Designing a nanobody against a dioxygenase ferredoxin

The target is the ferredoxin subunit of the bacterial bifunctional 3-phenylpropionate/cinnamic acid dioxygenase.

Target sequence: MLRACTVDELPPGESVRIAGPEPIAVFNADGELYAIGDTCSHQDASLADGWLEGCFVECPLHAALFDLRTGLPSCLPAKEAVRTYEVRVEAGVIYVLAEAAGRAEDAA

Starting nanobody, numbered sequentially rather than by an antibody scheme: QLQLVESGGGLVQAGGSLRLSCTASGSTSKEGWFRQGPGKEREFVAYINVKNGRTYYADSVKGRFTISRDNAKNTLYLQMNSLKSEDTAVYYCAAQAKGTTLPPVWGKGTRVTVSS

All structures and binding outcomes here are computed, and none has been measured in the lab.

1. What does N49D/R54Q do in CDR2 of the starting nanobody, our first template? Prediction: binding is much weaker, and the variant cannot be placed reliably on the target. In the template, binder N49 hydrogen-bonds to target D49, and binder R54 forms a salt bridge with that same aspartate. The mutations remove a positive partner and set one acid beside another, so repulsion is a likely cause, though their effects cannot be separated.

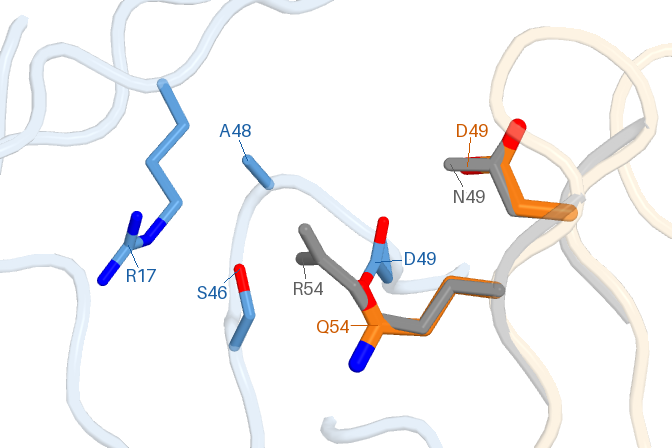
N49D/R54Q laid onto the template's pose, with old side chains gray, new ones orange, and target R17, S46, A48 and D49 blue. In every panel, a dashed line is a polar contact in that particular model; only those that persist from model to model count as bonds in the text.

2. How does Y47I fare, at the start of CDR2? Prediction: the mutation is computed to be favorable, and it joins the template. The tyrosine lies against target D49, W51 and P60 and hydrogen-bonds to the backbone of D49. Isoleucine gives up D49 but keeps W51 and P60. A compact hydrophobic side chain may suit those rings well enough to outweigh the lost bond.

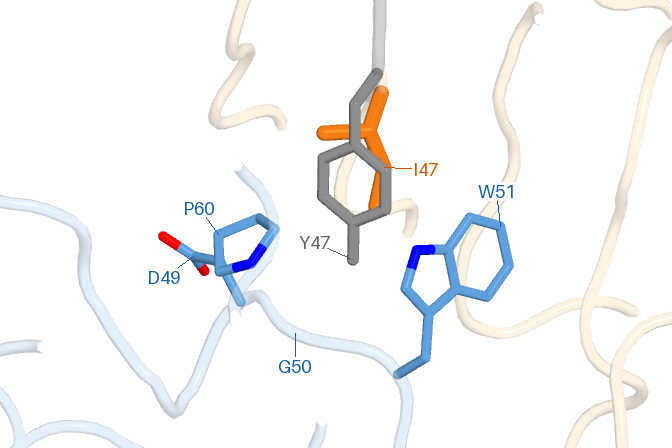
Y47I with target D49, G50, W51 and P60.

3. What happens with G32N/R54W, which spans CDR1 and CDR2? Prediction: binding is far weaker, with no dependable model of the complex. Binder G32 only grazes target W51, while binder R54 pairs with target D49. Tryptophan cannot replace that charge, and an asparagine might crowd a spot where glycine has no side chain. Either mutation, or both, could be responsible.

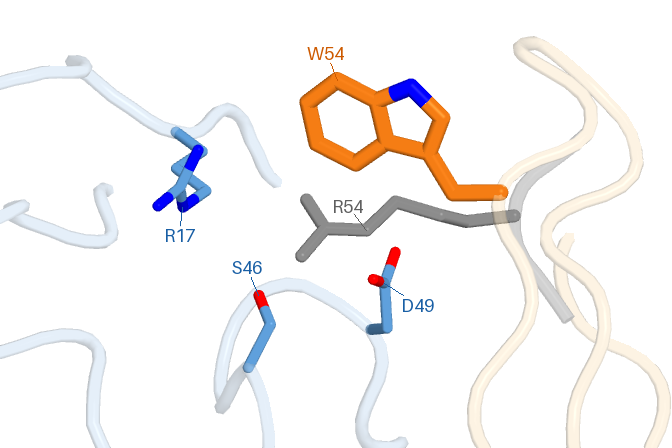
R54W with target R17, S46 and D49.

4. What is the effect of N49H alone in CDR2? Prediction: it is computed to be strongly unfavorable. Histidine still hydrogen-bonds to target D49, but its surroundings shift. Binder N52 loses its bond to that aspartate, binder I47 leaves target P60, and binder K51 loses its salt bridge with target E14. New contacts, including a bond from binder K30 to the backbone of target A48, do not compensate. The larger ring seems to unsettle a closely fitted site.

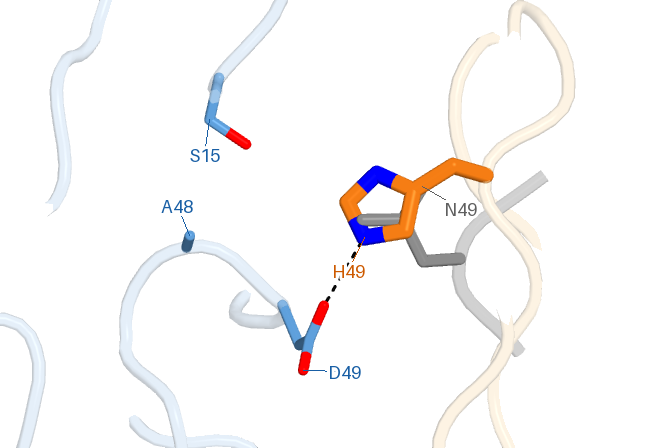
N49H with target S15, A48 and D49.

5. How does the CDR2 pair N52H/Y56K compare with the template? Prediction: much weaker binding, and no trustworthy bound arrangement. Binder N52 and Y56 both hydrogen-bond to target D49. The tyrosine also bonds to the backbone of target S46 and rests against target A45, D49, P60 and L61. Lysine's charge might appeal to an acidic target, but the pair of mutations probably sacrifices too much of this specific fit.

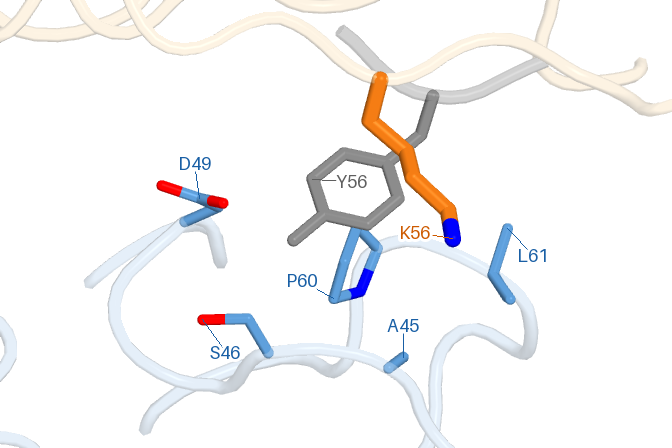
Y56K with target A45, S46, D49, P60 and L61.

6. What comes of T101V in CDR3? Prediction: binding is essentially unchanged, and the template keeps threonine. Valine has a similar shape without the hydroxyl, so the side-chain hydrogen bonds to target D30 and the backbone of target G54 disappear. It retains the backbone-to-backbone bond with G54 and the packing against target A29, D30, L52 and E53. The hydroxyl appears dispensable.

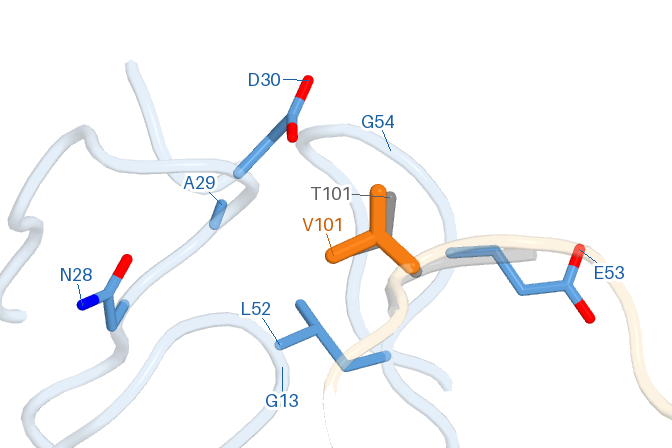
T101V with target A29, D30, L52, E53 and G54.

7. What does Y56M do, at the far end of CDR2? Prediction: binding comes out weaker. Methionine touches target S46 and P60, but loses the tyrosine's hydrogen bonds and its packing against target A45, D49 and L61. Binder N52 also lets go of target D49. A flexible hydrophobic chain apparently cannot replace a broad ring with a polar tip.

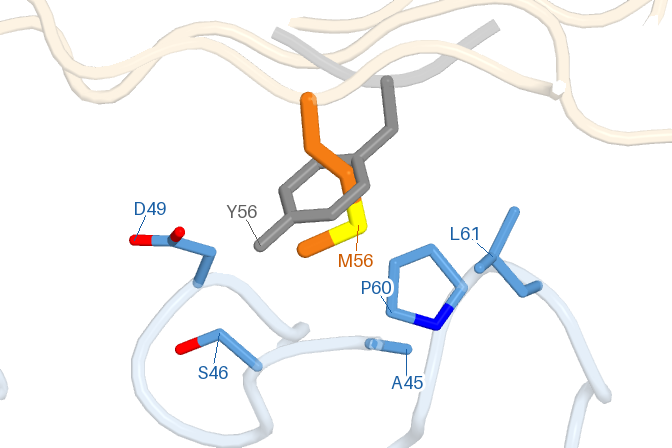
Y56M with target A45, S46, D49, P60 and L61.

8. How about K30R/T100S, in CDR1 and CDR3? Prediction: binding is stronger, and both mutations are carried forward. Binder K30 lies against target D49 and W51 and bonds to the backbone of target G50. Arginine keeps these contacts and adds hydrogen bonds to target S15 and the backbone of target A48 and D49, as its donor-rich guanidinium group is well equipped to do. Binder position 100 makes only glancing contact before and after. Arginine is the more plausible contributor, but this step does not isolate it.

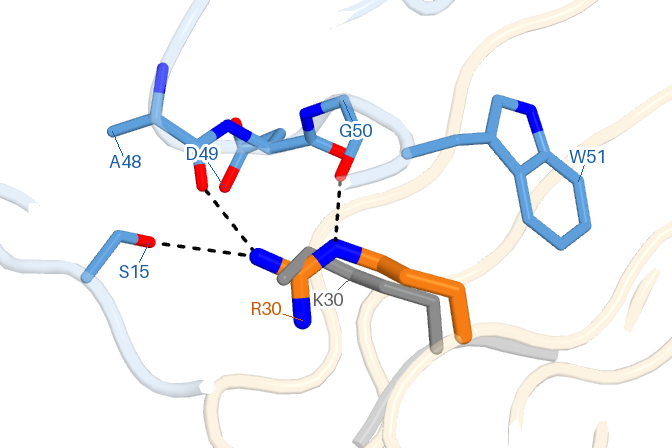
K30R with target S15, A48, D49, G50 and W51.

9. What follows from P104R, late in CDR3? Prediction: the change is computed to be favorable, and the template takes it on. Proline simply rests against target W51 and E53. Arginine stays on W51, forms salt bridges with target E53 and E58, and bonds to E53 through its own backbone. The gain probably comes from giving these acidic strand residues a positive partner.

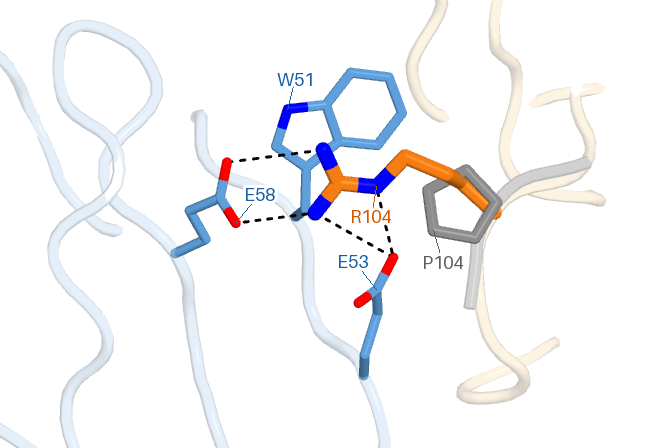
P104R with target W51, E53 and E58.

10. How does CDR3 respond to T101Y? Prediction: binding is weaker than the template's. Tyrosine preserves the hydrogen bond to target D30 and the backbone bond with target G54, yet loses threonine's packing against target A29, L52, E53 and G54. The ring may be too large to nestle where threonine or valine can.

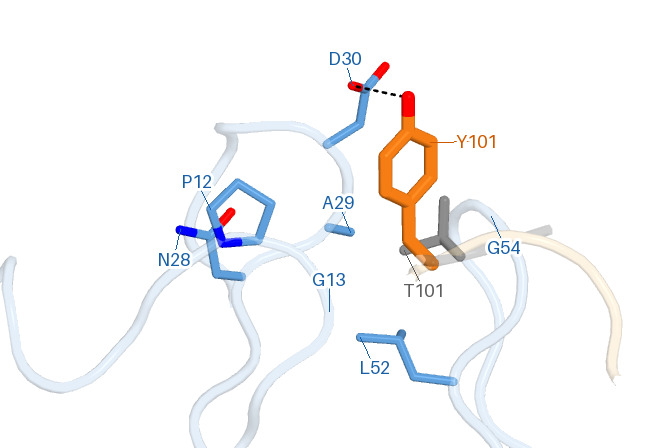
T101Y with target A29, D30, L52 and G54.

11. And L102Y, one position along the loop? Prediction: there is no appreciable change in binding, so leucine stays. Both side chains only brush target E53. This position lies at the margin of the interface, which likely explains why it tolerates a ring and gains nothing from one.

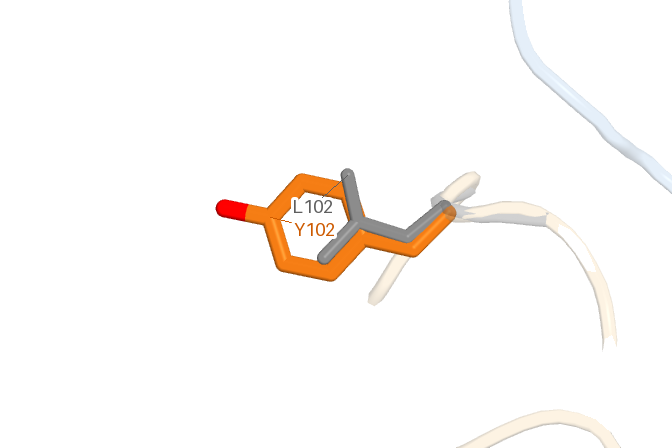
L102Y, with no target residue near enough to be drawn.

12. What does R54G/Y56N do to the CDR2 region? Prediction: the pair is computed to be unfavorable. Glycine removes the salt bridge to target D49, and asparagine keeps only target P60 among the tyrosine's partners. Elsewhere, binder R30 gains a salt bridge with target E14 but stops packing against target G50, and binder K51 reaches target E9 and E14. The new contacts may soften the loss around target D49 without repaying it.

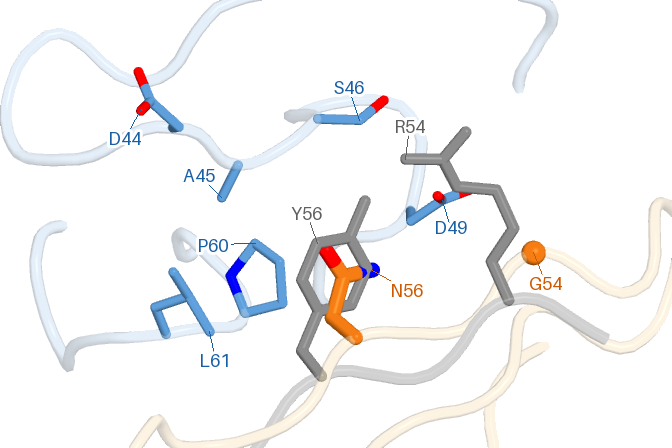
R54G/Y56N with target A45, S46, D49, P60 and L61.

13. How does Q96L/G99Y fare in CDR3? Prediction: binding is far weaker, and the nanobody's position on the target becomes uncertain. Binder Q96 lies against target W51 and hydrogen-bonds to the backbone of target L52, a bond that leucine's side chain cannot make. Binder G99 sits lightly beside target P12 and G13, where a tyrosine may lack room. The lost bond and the added bulk are both possible causes.

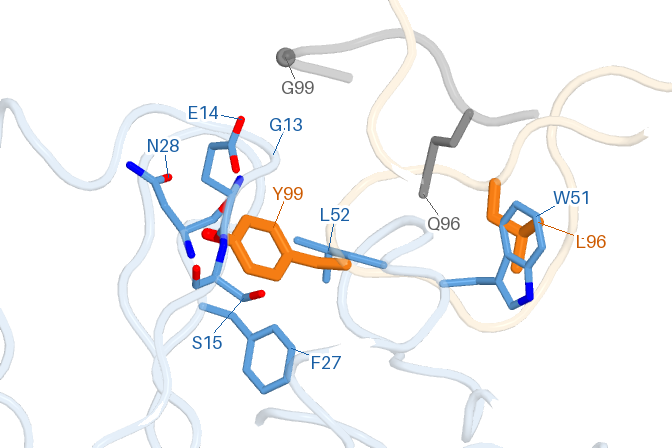
Q96L/G99Y laid onto the template's pose, near target G13, S15, W51 and L52.

14. What about T101N in the same loop? Prediction: binding holds about level, and threonine remains in the template. Asparagine drops the contacts with target A29, D30 and E53, but still packs against target L52 and G54. It keeps the backbone bond with G54 and adds a side-chain bond to it. Threonine, valine and asparagine all touch target L52 while tyrosine does not, suggesting that a compact fit matters more than bonding to target D30.

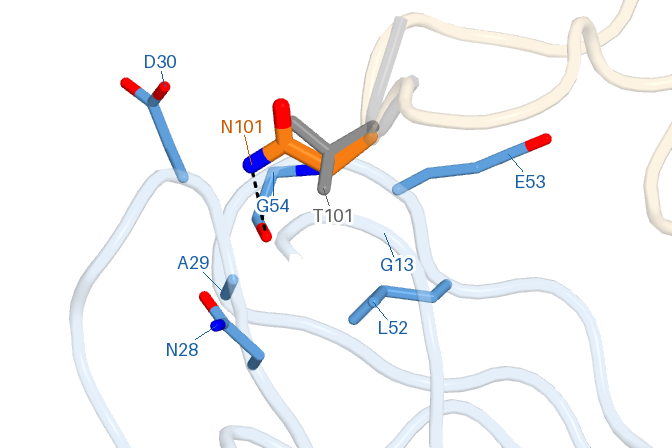
T101N with target A29, D30, L52, E53 and G54.

15. What is the effect of E31D in CDR1? Prediction: it is computed to be roughly neutral, and it is not kept. The mutation shortens the side chain and preserves its charge, and either acid only skims target W51. Binder K51 picks up a hydrogen bond to the backbone of target E9, with no evident benefit.

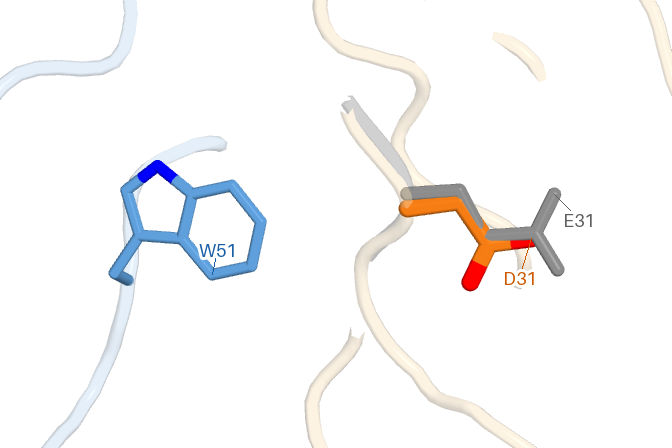
E31D with target W51.

16. How does R104N in CDR3 compare with the template? Prediction: binding is much weaker. Asparagine stays against target W51 but loses the salt bridges with target E53 and E58, along with the backbone bond to E53. New packing of binder Q96 against target L52, and of binder P103 against target E53, does not make up for this. As in the comparison with proline, positive charge appears to be what sets arginine apart.

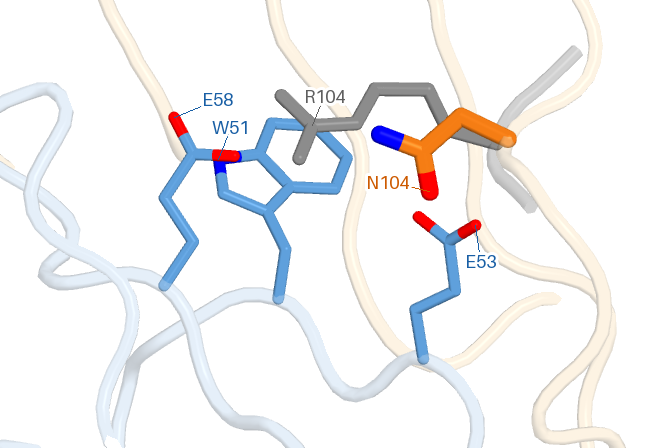
R104N with target W51, E53 and E58.

17. What does R30Y do in CDR1? Prediction: the swap is computed to be unfavorable. Like arginine, tyrosine lies against target D49, G50 and W51 and bonds to target S15 and the backbone of target A48. It loses the bonds to the backbone of target D49 and G50. A hydroxyl probably cannot serve this run of carbonyls as fully as a guanidinium group.

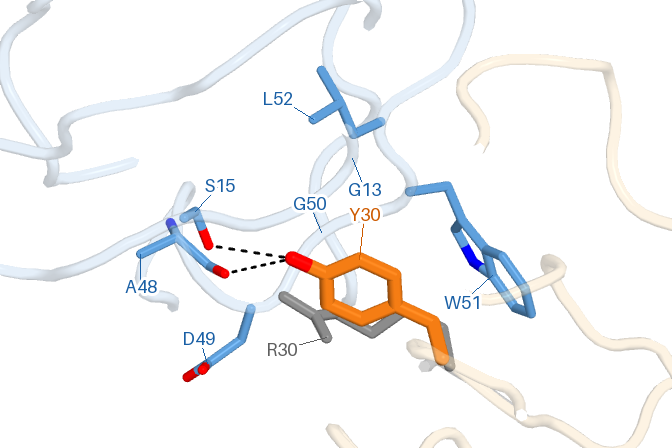
R30Y with target S15, A48, D49, G50 and W51.

The best design overall is the template from step 9, carrying K30R/Y47I/T100S/P104R. Its predicted binding is much stronger than the starting nanobody's, and its interface is modelled with confidence.

Final sequence: QLQLVESGGGLVQAGGSLRLSCTASGSTSREGWFRQGPGKEREFVAIINVKNGRTYYADSVKGRFTISRDNAKNTLYLQMNSLKSEDTAVYYCAAQAKGSTLPRVWGKGTRVTVSS

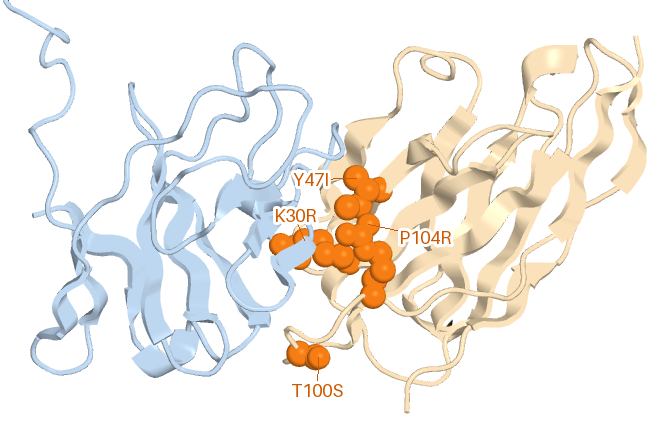
The whole final complex, with the target pale blue, the binder pale orange, and side chains that differ from the start as orange spheres.

What does this target want from a binder? The predictions favor surrounding target D49, which sits in a helix, with hydrogen-bond donors and positive charge. Binder N49, N52, R54 and Y56 engage its side chain, while binder R30 serves the nearby backbone. They also favor arginine at binder position 104, facing target E53 and E58.

The modelled packing centers on target W51, which meets binder R30, F34, I47, Q96 and R104. It continues over the target's P60 and L61 loop, covered by binder F44, I47 and Y56. On the binder, the predictions prefer compact, hydrophobic isoleucine at 47, tyrosine's ring and hydroxyl at 56, and a small side chain, polar or not, at 101. Binder positions 31 and 102 tolerate the mutations tried.

The predictions argue against histidine at binder position 49, tyrosine at 30 or 101, and loss of the charge at 104. They also favor leaving binder G32, N52, R54, Q96 and G99 alone and keeping acids away from target D49, although that evidence comes only from paired mutations.